Biochemist: An isoleucine on a strand of the target offers both its backbone and its greasy side chain to a partner. It belongs to a GHKL domain-containing protein from Enterococcus, and we start with a 69-residue minibinder.

The target: MVLIKSMNYSGLKDYSLEAIDDARHNPLKRIGDPAVRGLFYHFMEKANQSGVSYDIQVLNIINNIKADYIDVLRLLSIALNNAIEHCDKTRKEVPVSITINQTNERFYFKIENPADMSSTSLSKLMKRGSSMKKNGGLGLYNFSKITDKYLNANYGIKYLKRTKMFVLELAIYEKSISKIV

The starting binder: MTEADAELRRRGWRIEPDGSYYSPDDNPEAWPNPEAQIRKLERRLAQTDDPEERAILERAIARLRAKLA

Structure prediction before any mutation:
Amino acid sequence: MVLIKSMNYSGLKDYSLEAIDDARHNPLKRIGDPAVRGLFYHFMEKANQSGVSYDIQVLNIINNIKADYIDVLRLLSIALNNAIEHCDKTRKEVPVSITINQTNERFYFKIENPADMSSTSLSKLMKRGSSMKKNGGLGLYNFSKITDKYLNANYGIKYLKRTKMFVLELAIYEKSISKIV
Amino acid sequence: MTEADAELRRRGWRIEPDGSYYSPDDNPEAWPNPEAQIRKLERRLAQTDDPEERAILERAIARLRAKLA
Repeated sequence: MVLIKSMNYSGLKDYSLEAIDDARHNPLKRIGDPAVRGLFYHFMEKANQSGVSYDIQVLNIINNIKADYIDVLRLLSIALNNAIEHCDKTRKEVPVSITINQTNERFYFKIENPADMSSTSLSKLMKRGSSMKKNGGLGLYNFSKITDKYLNANYGIKYLKRTKMFVLELAIYEKSISKIV
Repeated sequence: MTEADAELRRRGWRIEPDGSYYSPDDNPEAWPNPEAQIRKLERRLAQTDDPEERAILERAIARLRAKLA
């Protein structure tokens, strides 16, 4: 297991040193697909520019996901953008936490972010056409529509009020209950 | 509780009194879940008028429901 961490810097120096140190232990190299890897590099750049801290864990080598390639890119892009857009930046001690794993049984992706949902309800995030600027609300609606195309995919979306954490999980399975369709 | 919340509950979302939200089938320890697969097939069945596709979907739903019995 390899971990990438960000730090919230007042100066560029500390960030640059950590980035250099992490180059030899970069877990994104376990992601075989360059477009998927590029999504995570883009997320890291966007998070740093937005003052969002993060942890990324890649538990195994990632290849051979059993879904349409473009759909996978869209699902991951939606999830990553949603976390940055809705991250509660006042809770600097709680990073956006990303876990990615591939086993013989499934591809698994989890993203958690601190969130204050008092002004933005989950129903607004799931409503078609509710957000025009960042595709946040449209994104989660589209996320559910894409995953619903697949019998071998499951997802979970939750908001935990007690901890004020937003959680999104996705699994795409090898086993073919999907052969029925 | 709002009208939007009522609609989400009709779609199978759980909305707790404390303000927590959970999508249908939100527990990864229960995945893959035949009940979730049945719901996906039922949604597709509701969206198609093609008799051949409807028959295929109905048979698939029946097969999955037999596994739950």

How do they meet?

Structural biologist: The binder's second strand and the following loop pair with the target backbone at that isoleucine, Ile157, and at Tyr159, while binder helices reach the surfaces on either side. All the structures and effects we discuss are model predictions, plausible but untested by experiment. Each trial mutates the binder and is compared with the parent sequence, the best so far.

Biochemist: What comes of Asp26→Asn in that loop, with Ala36→Gln and Leu41→Ile in helix 3?

Structural biologist: Predicted affinity is essentially unchanged, so the parent stays. Neutral Asn26 gives up a salt bridge to target Lys158, while the longer Gln36 gains a hydrogen bond to target Asn154. These may cancel. Ile41 rests on target Leu151, as leucine did.

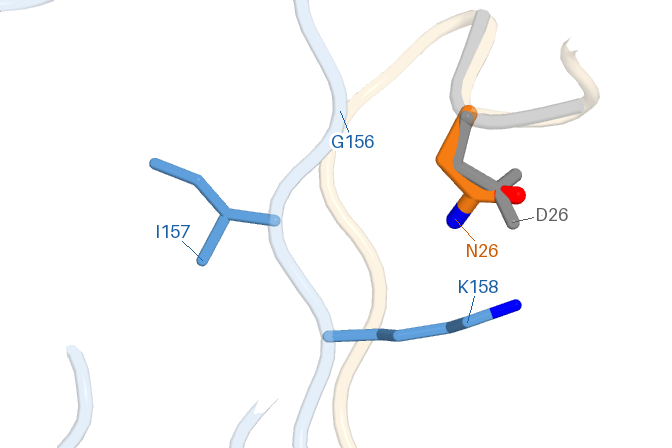
Asp26→Asn near target Gly156, Ile157 and Lys158, with the old side chain gray, the new one orange and target residues blue. In every panel, a dashed line is a polar contact in that particular model; the text follows the consensus of the predictions, so the two can differ.

Biochemist: And Tyr22→Ile in strand 2, with Pro28→Gln in helix 2?

Structural biologist: That is far inferior by the score, with no reliable placement on the target. In the parent, Tyr22 lies against target Lys158 and Leu160, and Pro28 against Glu169. Losing the flat aromatic ring or proline's rigidity could be responsible.

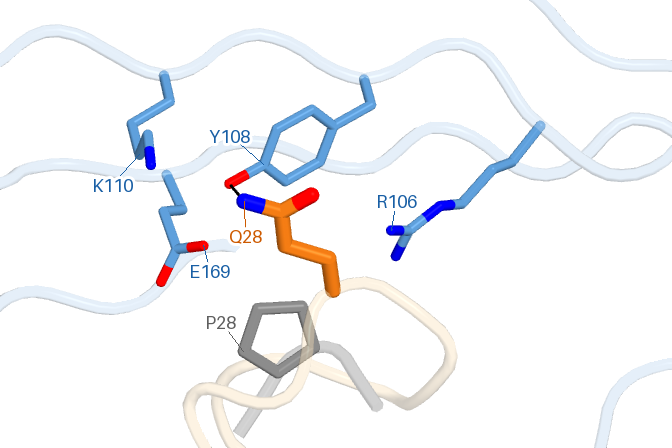
Pro28→Gln with target Arg106, Tyr108, Lys110 and Glu169.

Biochemist: Suppose we make Ser20→Arg and Tyr21→Leu in strand 2, plus Trp31→Tyr in helix 2.

Structural biologist: Predicted affinity falls, and the binder docks differently. Ser20 and Tyr21 hydrogen-bonded to the target backbone at Lys161 and Tyr159; their replacements bond to target Gln102 and Asn60 instead. Tyr31 still meets target Tyr173 and adds Asn154. The displaced strand pairing may explain the loss.

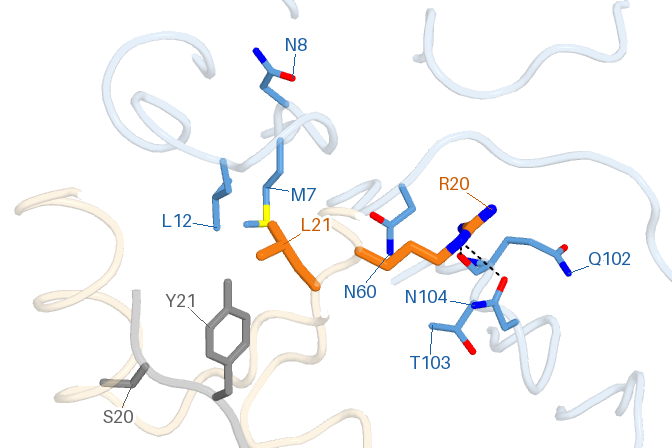
Tyr21→Leu and Ser20→Arg near target Asn60 and Gln102, with the parent laid onto the variant's pose.

Biochemist: What about Ser23→Gly, just past strand 2, and Arg44→Lys in helix 3?

Structural biologist: The pair is computed to be strongly unfavorable, and no trustworthy complex emerges. Ser23 grips target Ile157 through both backbone and side-chain hydrogen bonds. Glycine lacks the hydroxyl and loosens the chain, a plausible cause, though changing Arg44, which rested on target Val181, may contribute.

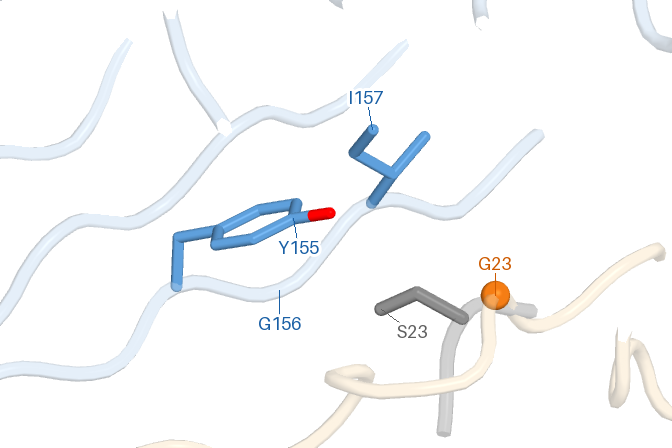
Ser23→Gly beside target Tyr155, Gly156 and Ile157.

Biochemist: How do Ser20→Asn and Tyr22→Asn fare together in strand 2?

Structural biologist: Predicted affinity falls sharply. Asn20 keeps the bond to target Lys161 and touches Leu160, but Asn22 only grazes the target strand that tyrosine covered. Binder Trp13 also leaves target Met126, although helix 1 picks up target Ser119. Asparagine is a poor strand former, which may compound the lost packing.

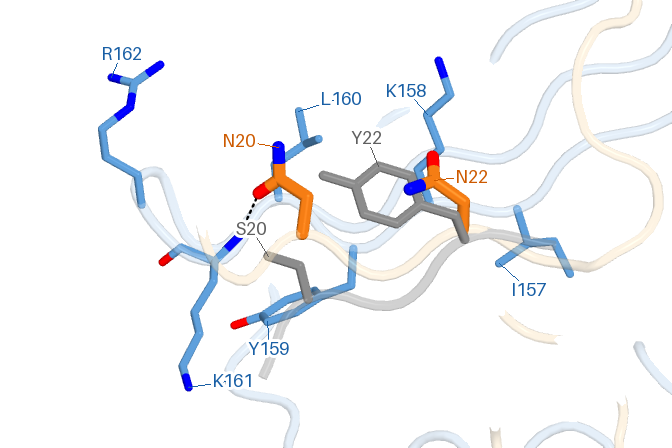
Ser20→Asn and Tyr22→Asn along the target from Ile157 to Arg162.

Biochemist: Take Ser20→Thr, with Asn33→Asp in the loop before helix 3.

Structural biologist: By the score it is much inferior, and the docking becomes uncertain. Threonine retains the kind of hydroxyl that bonded to target Lys161, and Asn33 hardly reached target Asn154, so the contacts do not explain a loss this large.

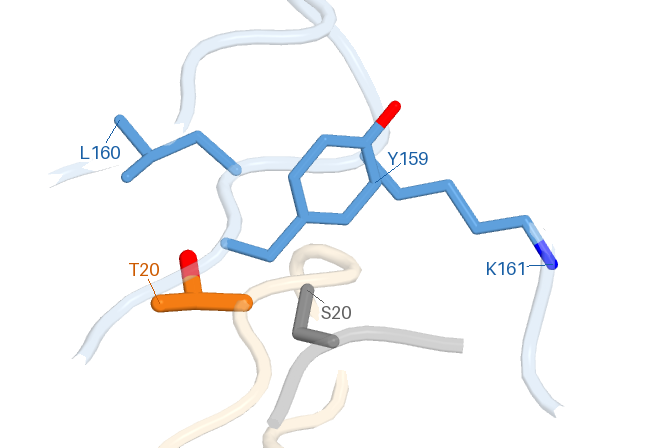
Ser20→Thr near target Tyr159, Leu160 and Lys161.

Biochemist: What happens with Asp26→Lys in the loop and Pro28→Glu in helix 2?

Structural biologist: Predicted affinity drops steeply, leaving no dependable pose. Each mutation could set like charges together: lysine replaces the salt-bridge partner of target Lys158, and glutamate replaces the proline against target Glu169. Repulsion is a reasonable inference, but their shares cannot be separated.

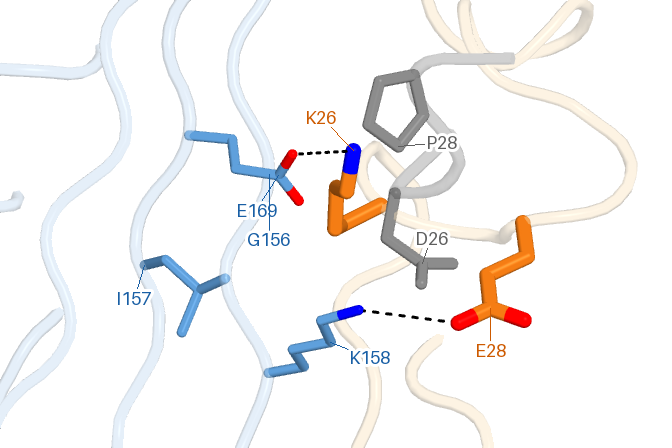
Asp26→Lys and Pro28→Glu near target Lys158 and Glu169.

Biochemist: And Tyr21→Thr in strand 2, with Ile56→Lys in helix 4?

Structural biologist: This variant is superior by the score and becomes the parent sequence. Thr21 preserves the backbone bond to target Tyr159 and the packing on Leu122, while shedding tyrosine's packing on Tyr159. The binder shifts: helix 1 gains target Ser119 and Thr120, and binder Trp13 leaves Leu122. Threonine suits strands and may allow closer seating. Position 56 has no persistent target contact either way, but could act indirectly.

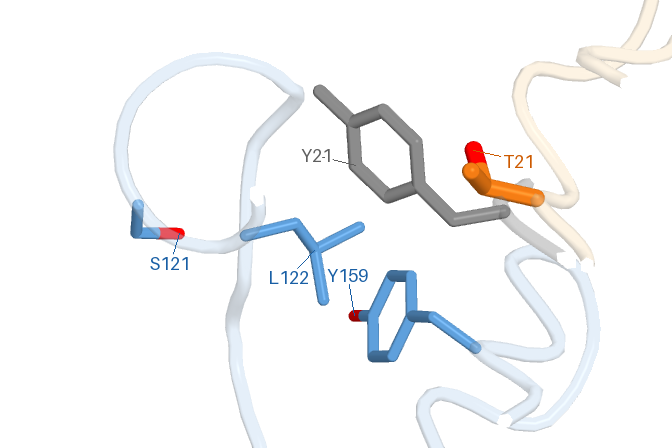
Tyr21→Thr with target Ser121, Leu122 and Tyr159.

Biochemist: From there, what of Asp26→Lys with Ala36→Val in helix 3 and Arg63→Glu in helix 4?

Structural biologist: The combination is computed to be very unfavorable. Asp26 only brushes the target in this parent, and Lys26 loses even that. Position 36 still skims target Asn154, and 63 stays clear. Elsewhere, binder Arg11 loses target Met126, and Trp31 loses Gly156 and Glu169. A positive charge near target Lys158 is again a suspect.

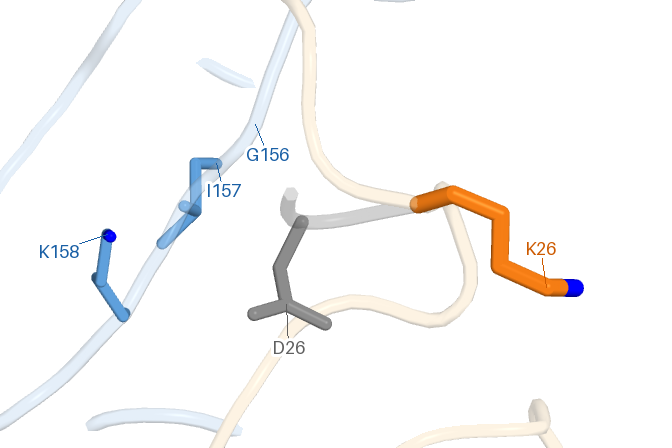
Asp26→Lys beside target Gly156, Ile157 and Lys158.

Biochemist: How about Trp31→Tyr and Pro32→Lys in helix 2, with Leu41→Phe in helix 3?

Structural biologist: Predicted affinity rises, and all three carry forward. Trp31 lay across target strand residues including Gly156, Glu169 and Tyr173. Tyr31 keeps Tyr173, packs against Ile177 and Ile180, and hydrogen-bonds to the backbone of Lys175 and Ile177. Lys32 trades proline's packing for a salt bridge to target Glu105, and Phe41 stays on target Leu151. Binder Glu29 also pairs with target Arg106, although binder Gln37 leaves Leu151. The new polar links probably help, but Tyr31 appeared in an inferior variant earlier, so context matters.

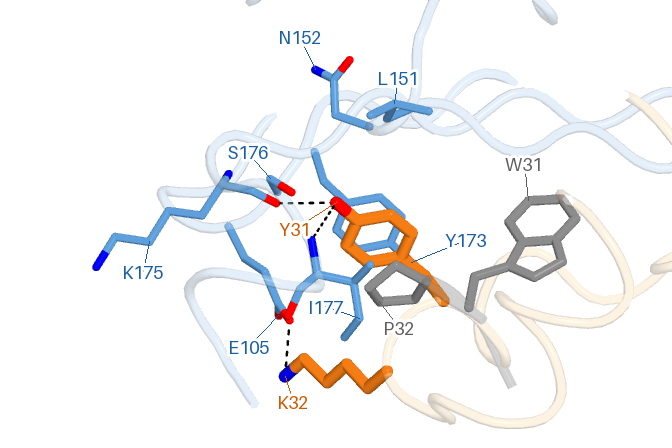
Trp31→Tyr and Pro32→Lys among target Glu105, Tyr173, Lys175 and Ile177.

Biochemist: What do Asp5→Glu in helix 1 and Arg44→Met in helix 3 do?

Structural biologist: They are computed to be unfavorable. Glu5 retains the hydrogen bond to target Ser119. Arg44, however, now forms a salt bridge with target Asp148 and bonds to the backbone there and at Tyr150. Methionine can only pack on Asp148, which is the likelier cost.

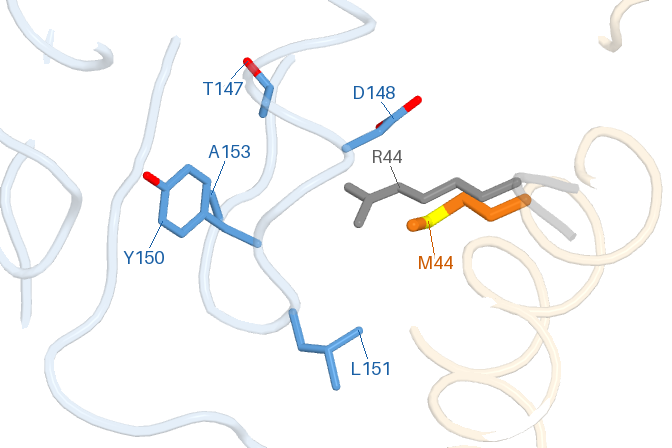
Arg44→Met near target Asp148, Tyr150 and Leu151.

Biochemist: And Tyr22→His in strand 2, with Asn27→Arg in the following loop?

Structural biologist: The result is superior by the score, giving a new parent sequence. His22 keeps an aromatic ring on target Lys158 but releases Leu160. Arg27, like asparagine, scarcely touches target Asn154. Helix 1 moves from target Ser119 and Thr120 toward Ser123 and Met126. That reseating may matter, since the local contacts show no obvious gain.

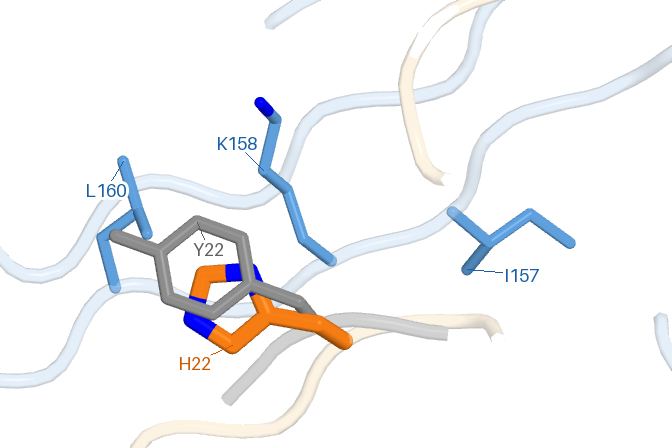
Tyr22→His with target Ile157, Lys158 and Leu160.

Biochemist: What about Ala4→Pro and Asp5→Glu, both in helix 1?

Structural biologist: Predicted affinity holds about level, and the parent is retained. Pro4 stays on target Ser123 while swapping Lys127 for Lys124. Glu5 bonds to target Ser119 and Thr120 instead of Ser123, and binder Arg11 loses target Ser144. This polar patch seems to accept several arrangements.

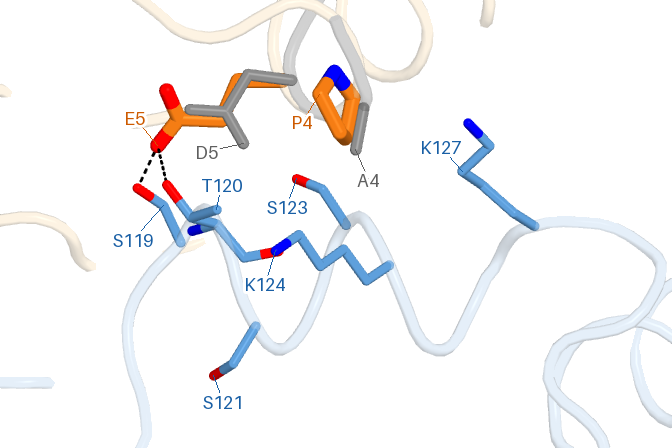
Ala4→Pro and Asp5→Glu near target Ser119, Thr120, Ser123 and Lys124.

Biochemist: Suppose helix 4 takes Leu64→Trp and Leu68→Phe.

Structural biologist: That is markedly inferior by the score. Trp64 adds target Val181 to leucine's contact with Ile177, and position 68 makes no lasting contact. Meanwhile helix 1 slips off target Ser123 and Met126 toward Ser119. The bulky rings may disturb the binder's own packing or seating.

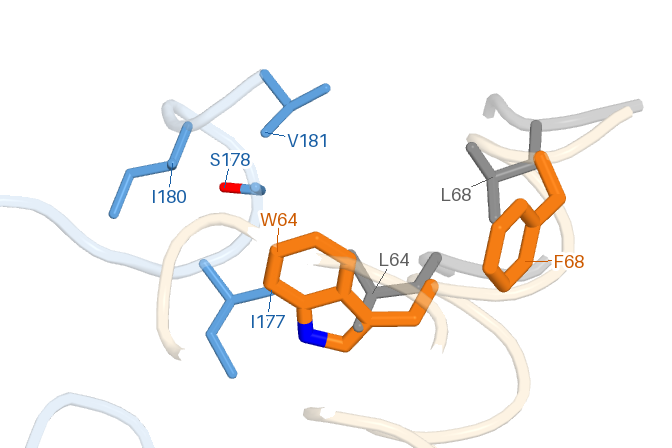
Leu64→Trp and Leu68→Phe near target Ile177, Ile180 and Val181.

Biochemist: How do Arg11→Gln in helix 1 and Ser23→Lys in the loop turn out?

Structural biologist: There is a large fall in predicted affinity, and the pose shifts. Arg11 bonded to target Ser144 and the Met126 backbone; the shorter glutamine meets Ser123 instead. Lys23 keeps the backbone pairing with target Ile157 but loses serine's extra hydrogen bond and packing. Both losses could contribute.

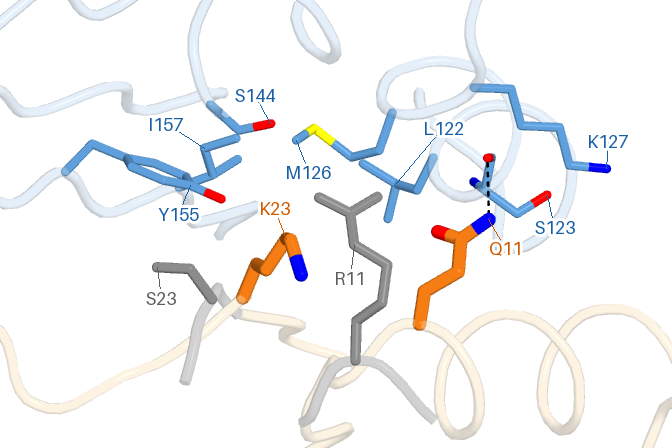
Ser23→Lys and Arg11→Gln with target Ser123, Met126, Ser144 and Ile157.

Biochemist: And Asp26→Gly in the loop, Lys40→Ser in helix 3 and Arg63→Ile in helix 4?

Structural biologist: Together they are computed to be highly unfavorable, without a credible docked structure. Glycine cannot keep this parent's salt bridge to target Lys158, and serine is probably too short for Lys40's bonds to target Ala153 and Asn154. Arg63 merely grazed target Ser178. Since Asn26 was tolerated earlier, losing the salt bridge seems an incomplete explanation.

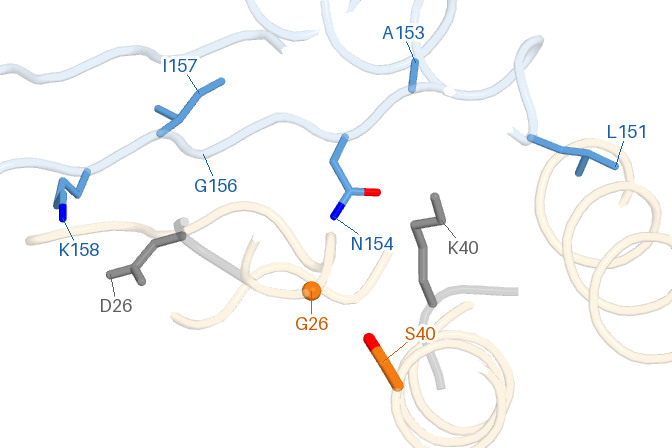
Asp26→Gly and Lys40→Ser near target Ala153, Asn154 and Lys158, with the variant laid onto the parent's pose.

Biochemist: What of Asp18→Ser, in the loop before strand 2, with Lys67→Ala in helix 4?

Structural biologist: Predicted affinity falls a long way, and the binder's position is unresolved. Asp18 lay against target Lys161, while Lys67 bonded to the backbone of target Ser178 and covered Val181. The shorter, uncharged replacements may release both edges of the interface.

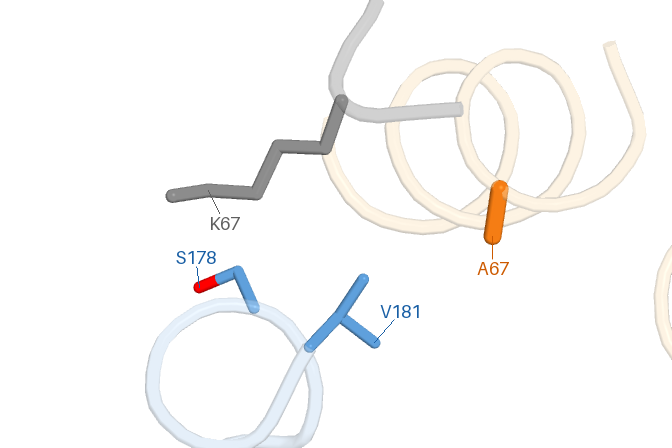
Lys67→Ala near target Ser178 and Val181, with the variant laid onto the parent's pose.

Biochemist: Which design comes out best overall?

Structural biologist: The one carrying Tyr21→Thr, Tyr22→His, Asn27→Arg, Trp31→Tyr, Pro32→Lys, Leu41→Phe and Ile56→Lys. It is far superior to the start by the score, with a confidently modelled interface in which binder Lys56 now reaches target Lys149 and Leu151.

Its sequence: MTEADAELRRRGWRIEPDGSTHSPDDRPEAYKNPEAQIRKFERRLAQTDDPEERAKLERAIARLRAKLA

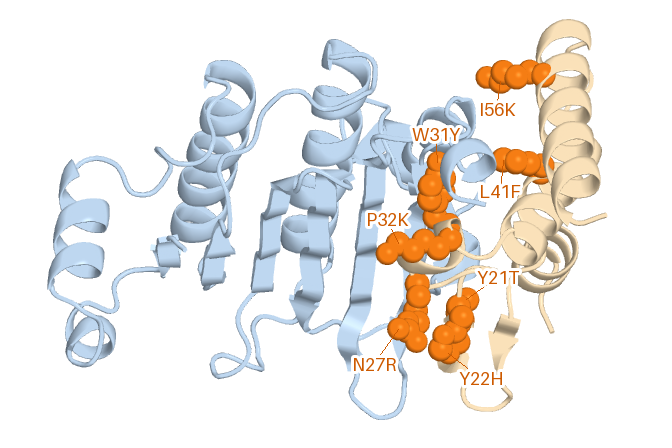
The final complex, with the target pale blue, the binder pale orange and side chains that differ from the start as orange spheres.

Biochemist: So what does this target want from a binder?

Structural biologist: The predictions favor backbone pairing with target Ile157 and Tyr159, supported on the binder by small hydroxyl side chains at 20, 21 and 23 and an aromatic ring at 22. Around that, they favor binder Tyr31 against target Tyr173 and Ile177, and hydrophobic cover from Trp13 on target Met126 and Phe41 on Leu151. Binder charges complement the target's: Glu29 meets Arg106, Lys32 meets Glu105, and Arg44 meets Asp148. The long, basic Arg11, Lys40 and Lys67 reach target backbone.

They disfavor lysine or glycine at binder position 26, replacing Ser20, Ser23 or Pro28, shortening those basic side chains, and bulky rings at 64 and 68. Every mutation came with others, so these preferences remain inferences from combinations.